Student: An isoleucine in one of the target's loops lies against several nanobody side chains at once. The target is a response regulatory domain-containing protein from Rhizobiaceae.

Its sequence is: MTATVHILLVDDDPAENVILSALMRKVTSYAITLHYVETVEAALDFIRAAGVRLDMILMDNRLQPQADFRETVPELRRNGYIGPVGVISSSISDAYFQKIDDYGVDFRIDKAELDPTAIEFILREYVKHDISAGE

The starting nanobody is: QVQLVESGGGLVQAGGSLRLSCAASGFIISLYATAWYRQAPGKQRELVAAILRNGYKSYADFVKGRFTISRGNAKNTVYLQMNSLSVEDTAVYYCATADSRYGGNYFDYWGQGTQVTVSS

A model of the two together, with the target as the first chain:
């Protein structure tokens, strides 16, 4: 049985959830369930809820009120989330993206480059092992 | 077979230090995320510290500054150095690991725990 990949989007703009959902429906190599919350606090509540295993969190680089990934991702980590985290941005300052590992981030992607092929590559890199168990 | 064994607990006076070890067998611990949890009598289990595959370290708010998590890859072991201990740190301490590619609300493997008792 192929396990569904569970991804949580954390973005304070609901239009981003609609866009990403449409992109993920075009990914045919994985069965994906996209979950969506607007705040880090809601993400922590989701992580703590019984019965759902998350395979990846996608974090918008900035959330209201004026927090960016350098604050939001460490908060996930110190509250027990140890899975993959990707930061999605539409605007990049090279200075703070040079040290994403220092904040517990696994990868970064520009919104303009996020398409079904990119999603498939990210999932192969960070969510892959039920394929070998499924032989 | 995958196994985690904690050691290094014991009785210590307030202000003292202990170093806990989480020795792994059956897998390479540096390929996994590892966390220390603790549970005091009558309380829920709570995160103390974690170290990710890429070396990122995180600490619960209550332990920042006093404890340090580290990994000895040659010994396939994760450590928790605990300094400036107080009575509130008395608990059974558990290590747990998860495949770094899966979410953070489940751990695949847990140790049996080691008791830490801090006396005044």
């Amino acid at each position: 049985m192929t396990a569904t990949v569970h991804i949580l989007l954390v973005d304070d703009d609901p239009a981003e959830n609609v866009i990403l959902s449409a992109l993920m429906r075009k990914v045919t190599s994985y069965a994906i369930t996209l979950h969506y919350v607007e705040t880090v606090e809601a993400a922590l509540d989701f992580i703590r809820a019984a019965g759902v295993r998350l395979d990846m969190i996608l974090m918008d680089n900035r959330l209201q009120p004026q927090a960016d990934f350098r604050e939001t991702v460490p908060e996930l980590r110190r509250n027990g989330y140890i899975g993959p985290v990707g930061v999605i941005s539409s605007s990049i300052s090279d200075a703070y993206f040079q040290k994403i590992d220092d904040y517990g981030v696994d990868f970064r992607i520009d919104k303009a480059e996020l398409d079904p092929t990119a999603i498939e590559f990210i999932l192969r890199e960070y969510v892959k092992h039920d394929i070998s168990a499924g032989e | 077979q995958v196994q985690l064994v904690e050691s290094g607990g014991g009785l210590v006076q307030a202000g003292g230090s202990l170093r806990l070890s989480c020795a792994a067998s059956g897998f390479i611990i540096s390929l996994y995320a590892t966390a220390w949890y603790r549970q005091a009598p009558g309380k829920q289990r709570e995160l103390v510290a974690a170290i990710l595959r890429n070396g990122y370290k995180s600490y619960a708010d209550f332990v920042k500054g006093r404890f340090t998590i580290s990994r000895g890859n040659a010994k396939n072991t994760v450590y928790l150095q605990m300094n400036s201990l107080s009575v509130e740190d008395t608990a059974v301490y558990y290590c747990a690991t998860a495949d770094s590619r899966y979410g953070g609300n489940y751990f695949d493997y847990w140790g049996q725990g080691t008791q830490v008792t801090v006396s005044s």

How do they meet, numbering each chain sequentially rather than by an antibody scheme?

Tutor: All structures and outcomes here are computed, so a prediction, not an experiment, decides how each mutant fares. That isoleucine, target I82, touches binder A33 in CDR1, L52 in CDR2, and A98 and F107 in CDR3. Binder L52, Y56 and S58 gather around target R77, while framework D61 forms a salt bridge with target R78.

Student: What does Y56K+Y106G do to the binder?

Tutor: Predicted affinity decreases sharply. Binder Y56 lies against target R77, D102, Y103 and G104, whereas Y106 in CDR3 only grazes target R53. The mutant cannot be placed reliably. Trading a ring for a positive charge beside an arginine is a plausible cause, but the changes are not separated.

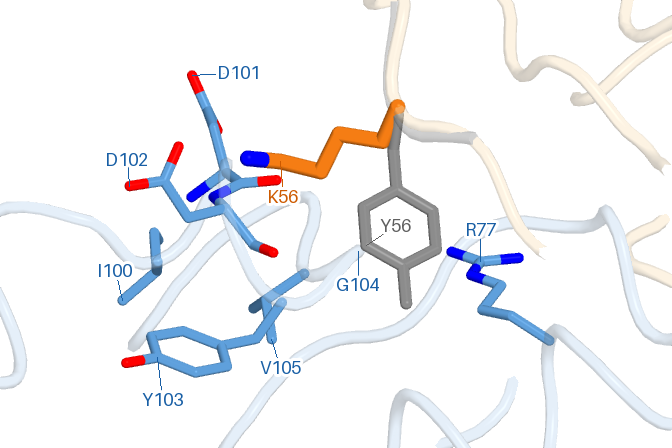
Y56K is laid onto the earlier design's pose, with the old side chain gray, the new one orange and target residues, including R77, D102 and Y103, blue. Here and below, any dashes link polar atoms that lie close in one sampled model; the text counts only contacts that most of the models share.

Student: And L52K+G103D?

Tutor: It scores far below the start. Binder L52 rests on target R77 and I82, and G103 in CDR3 skims target R53, L54, D55 and G83. No dependable pose emerges, so repulsion, of lysine by R77 or aspartate by D55, is only a guess.

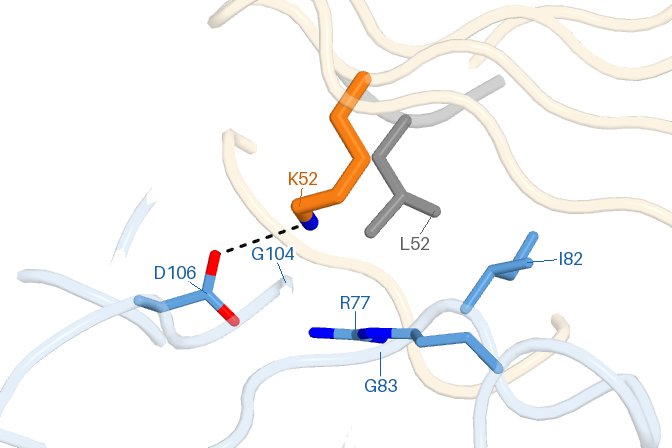
L52K is shown with target R77, I82 and D106.

Student: What about G103Q alone?

Tutor: Predicted affinity hardly moves. Unlike glycine, glutamine reaches target K128, and binder F27 and Y109 pick up target I131. Binder N105 loses its hydrogen bond to the backbone of target V52, which may offset those gains.

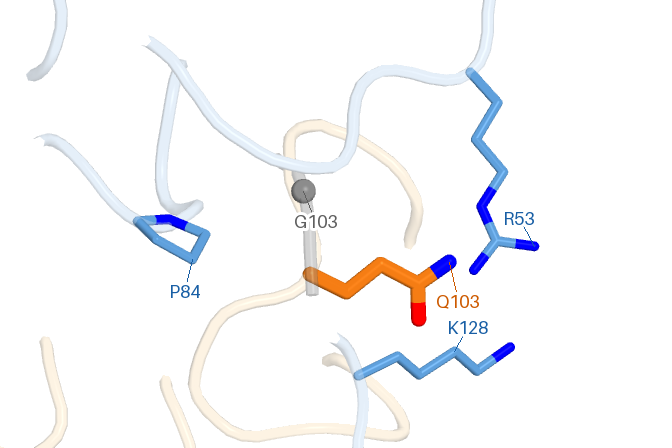
G103Q appears near target R53, P84 and K128, with the old binder laid onto the new pose.

Student: How does S100T, in CDR3, fare?

Tutor: It scores about level with the start. Threonine settles on target I82, which serine only brushes, and binder Y102 and D108 bond with target K128. In exchange, binder A98 leaves I82 and N105 loses its hydrogen bonds to the target backbone.

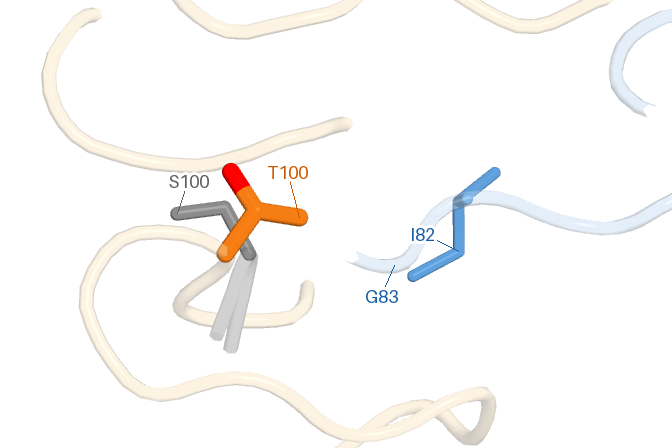
S100T is drawn beside target I82 and G83.

Student: What happens with G104Y+Y106N, in the same loop?

Tutor: Little changes in silico. The new tyrosine, like the glycine, only skims the target, while N106 sits more closely on target R53. Binder D61 loses its salt bridge, and N105 its bond to target I47.

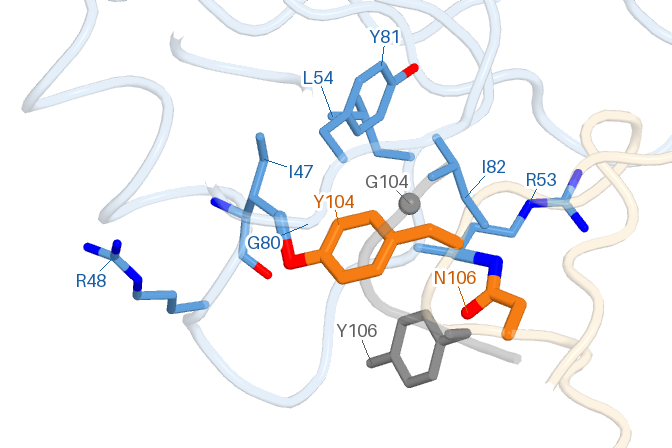
G104Y+Y106N is shown with target R53, L54 and I82.

Student: And L52R+D99S?

Tutor: It is expected to make little difference. Arginine trades leucine's packing on target I82 for hydrogen bonds to the backbone of I82 and G83 and a salt bridge with target D106. It also sits near the positive target R77, perhaps cancelling the benefit. In CDR3, S99 makes a backbone hydrogen bond with target I131, where D99 has no lasting contact.

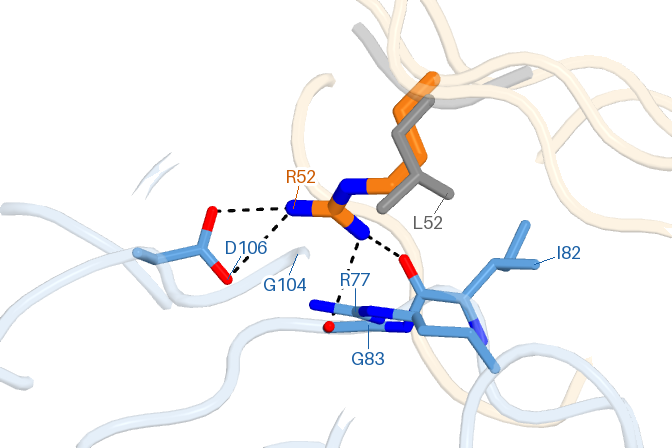
L52R appears among target R77, I82, G83 and D106.

Student: What does Y56H+R101Y give?

Tutor: It underperforms the start in silico. Binder R101 in CDR3 only grazes target Y126 to K128, while Y56 is well seated, and the mutant's placement is uncertain. Both mutants lacking Y56 fall back, suggesting that its large ring matters, though neither isolates it.

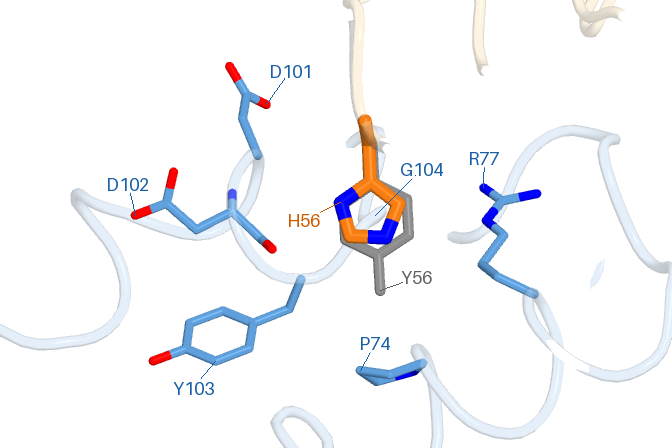
Y56H is drawn with target R77, D102, Y103 and G104.

Student: How about A33H+R101L?

Tutor: Predicted affinity stays about the same. Histidine keeps alanine's contact with target I82 and adds a hydrogen bond to target D106, while binder L52 slips from I82 to target G104. L101 makes no lasting contact, so the arginine seems dispensable in this pose. The start remains the best design so far.

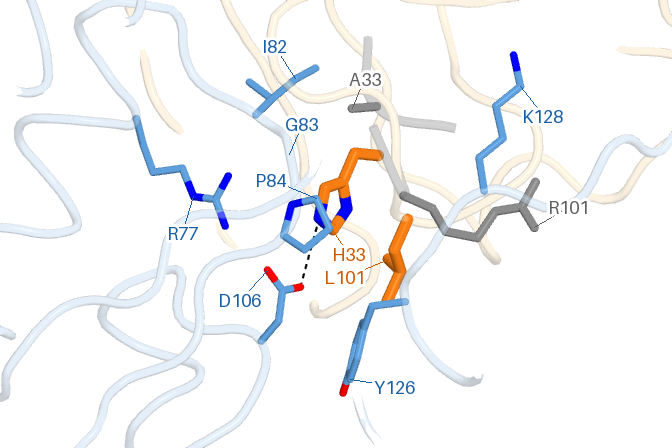
A33H+R101L is shown with target I82, D106, Y126 and K128.

Student: And Y106K+F107M?

Tutor: This mutant scores above the start and becomes the best design so far. Methionine takes over phenylalanine's place on target I82, and lysine lightly touches target G51 and V52 as well as R53. Binder Y102 gains target V127, and N105 gains R53 while losing its bond to target I47. A flexible hydrophobic side chain may fit I82 better, but either change could be responsible.

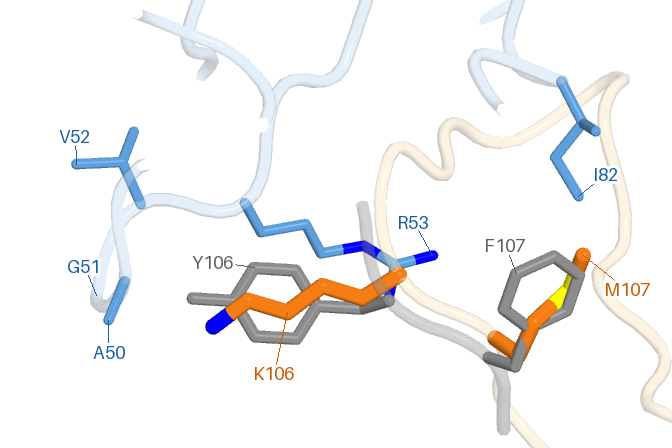
Y106K+F107M appears with target G51, V52, R53 and I82.

Student: From there, what does L52R+M107F do?

Tutor: It is expected to hurt. Arginine again bonds to target D106 and the backbone of I82 and G83, close to R77. Phenylalanine covers I82 as methionine does, but binder G104 loses its backbone bond with target L54, and N105 leaves target R53. That loosening of CDR3 may outweigh the new bonds.

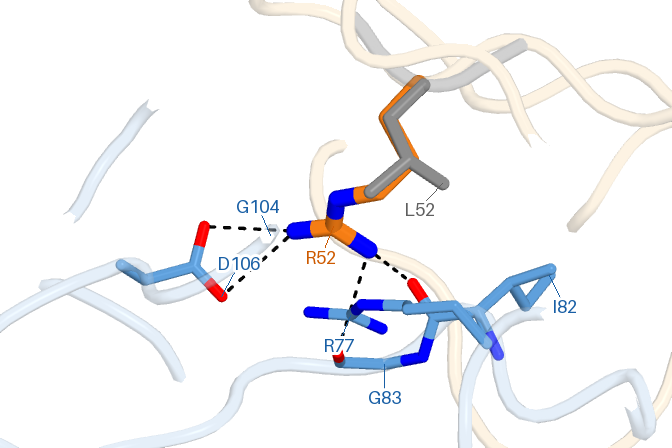
L52R is drawn beside target R77, I82 and D106.

Student: What about S100T+N105Y?

Tutor: Predicted affinity decreases. Binder N105 hydrogen-bonds to the backbone of target V52 and L54 and nestles against R53, L54 and Y81. Tyrosine manages only glancing contact, and binder D108 loses its salt bridge with target R53. T100, like serine, just brushes the target. Since S100T alone is neutral on the starting design, losing the compact amide is the likelier cause.

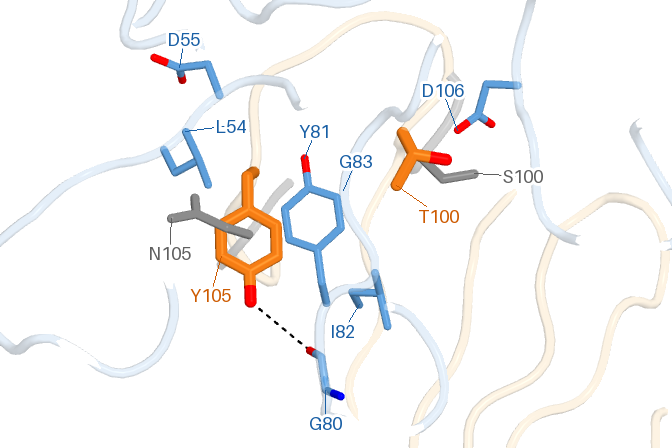
S100T+N105Y is shown near target L54, Y81 and I82, with the old binder laid onto the new pose.

Student: How does L52R+G104S fare?

Tutor: It outperforms the best design so far in silico, and both changes carry forward. Arginine bonds to target D106 and the I82 backbone, still near R77. Serine gives up glycine's backbone bonds with target L54 and G83, and the pose shifts. Binder S100 now meets target K128 and Y102 meets target P84 and D106, while binder A33 and S58 lose contacts. The other L52R mutants show no gain, so the serine or the combination may be what counts.

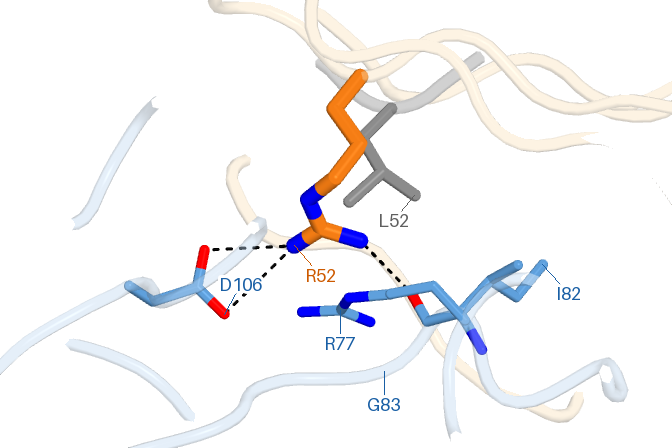
L52R appears with target R77, I82, G83 and D106.

Student: And S100N on top of that?

Tutor: Predicted affinity increases, so it is kept. Serine leans on target K128, whereas asparagine hydrogen-bonds to the backbone of target Y126. Binder Y32 gains target D130, and D99 bonds with target H129 and D130. The longer polar side chain seems to align CDR3 with the target's C-terminal stretch.

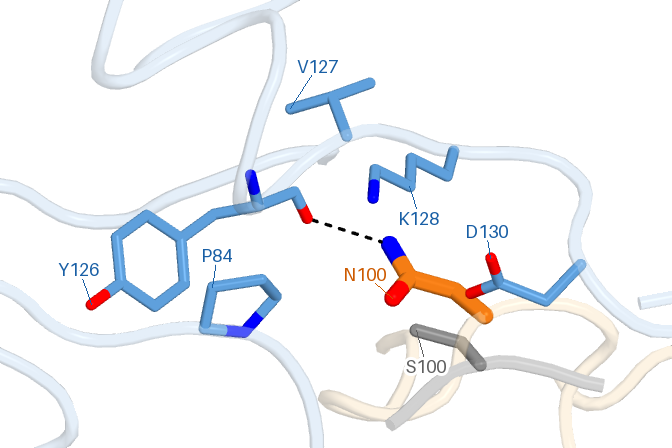
S100N is drawn with target Y126, K128 and D130.

Student: What does D99S+N100S do?

Tutor: It scores far below the best design so far. Binder D99 now holds a web of hydrogen bonds along target H129 to S132, which serine reduces to a bond with the H129 backbone. S100 returns to target K128, and binder Y32 and R101 lose contacts with target D130. The drop exceeds what undoing S100N would suggest, so D99 probably matters in this pose.

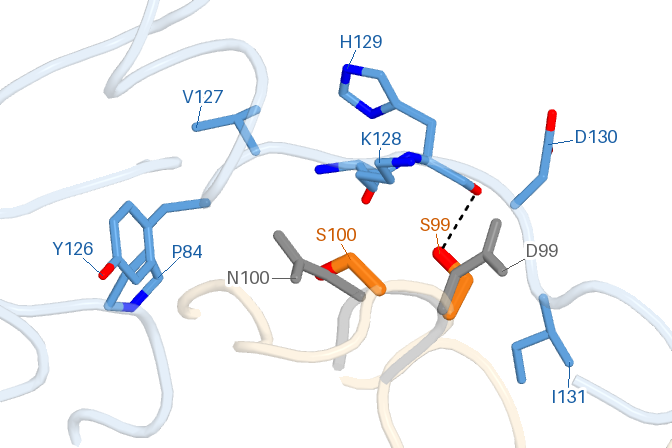
D99S+N100S is shown with target Y126, K128, H129, D130 and I131.

Student: And T34M+R52L?

Tutor: It is expected to help, and becomes the best design so far. Leucine gives up the salt bridge with target D106 but lies against target R77 and G104 without a like charge. Binder D99 adds a bond to target D130, and K106 settles on target V52. Neither residue at CDR1 position 34 makes lasting contact with the target, so any effect there is presumably indirect. The credit cannot be divided.

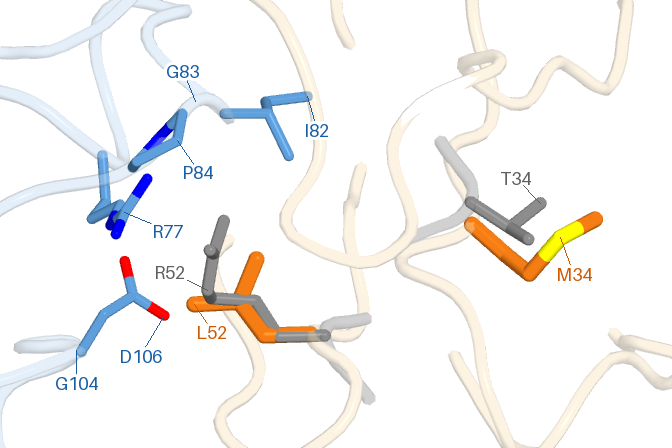
T34M+R52L appears with target R77, I82, G104 and D106.

Student: What about D99T+R101H?

Tutor: Predicted affinity decreases steeply. Threonine retains only packing on target I131, and histidine loses arginine's salt bridge with target D130, merely grazing target R53 and D55. The pose shifts, and despite new contacts in CDR2, binder D61 and N100 lose their bonds. Removing both charged side chains plausibly releases the C-terminal stretch.

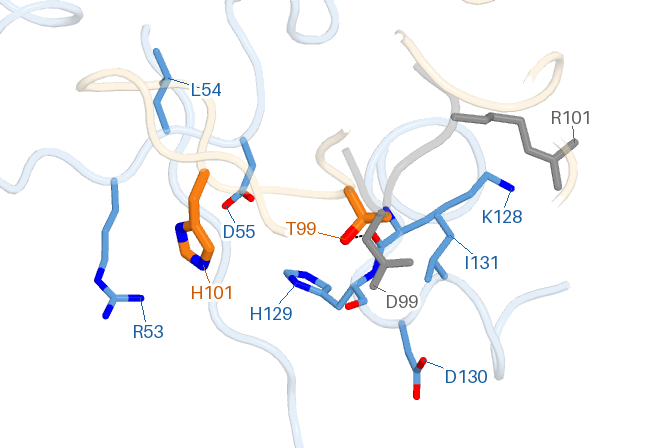
D99T+R101H is drawn with target R53, D55, D130 and I131.

Student: How does L52D fare?

Tutor: It underperforms in silico. Leucine's packing on target R77 and G104 disappears, and aspartate ends up near the negative target D106 instead of pairing with R77. Lost packing and repulsion probably both contribute.

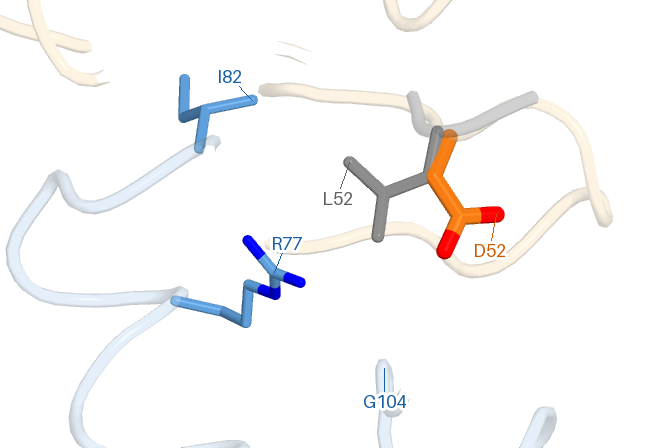
L52D is shown beside target R77, I82 and G104.

Student: Which design is best overall?

Tutor: The one carrying T34M+S100N+G104S+Y106K+F107M, with leucine back at position 52. It scores far above the start, and its interface is predicted with confidence.

Its sequence is: QVQLVESGGGLVQAGGSLRLSCAASGFIISLYAMAWYRQAPGKQRELVAAILRNGYKSYADFVKGRFTISRGNAKNTVYLQMNSLSVEDTAVYYCATADNRYGSNKMDYWGQGTQVTVSS

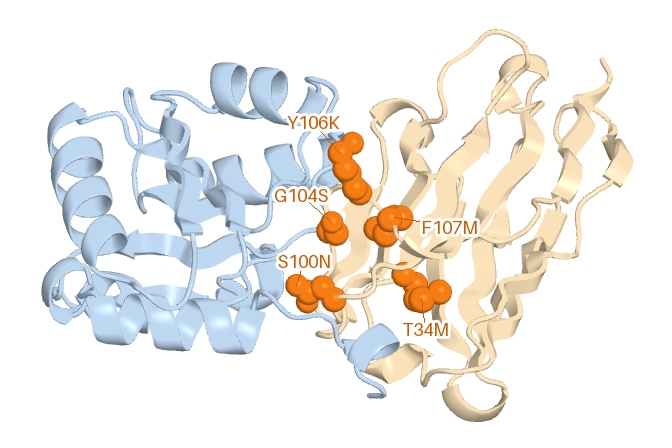
The whole final complex shows the target in pale blue, the binder in pale orange and side chains differing from the start as orange spheres.

Student: So what does this target want from a binder?

Tutor: The predictions favor hydrophobic cover for target I82, supplied by binder L47, A50 and M107. Beside target R77, they favor leucine at binder position 52 and tyrosine at 56, with D61 pairing with target R78.

In CDR3 they favor well-placed polar groups. Aspartate at 99, asparagine at 100 and arginine at 101 hold the target from Y126 to S132, while aromatic binder F27, Y32 and Y109 surround target I131. Asparagine at 105 bonds to the backbone of target L54, and binder K106 and D108 meet target R53.

They argue against aspartate at 52 and, less certainly because those changes come in pairs, against lysine there, replacing Y56, a bulky ring at 105, or removing D99 and R101 once they engage the target. An added salt bridge or hydrogen bond does not by itself promise higher predicted affinity, because other contacts can be lost in exchange.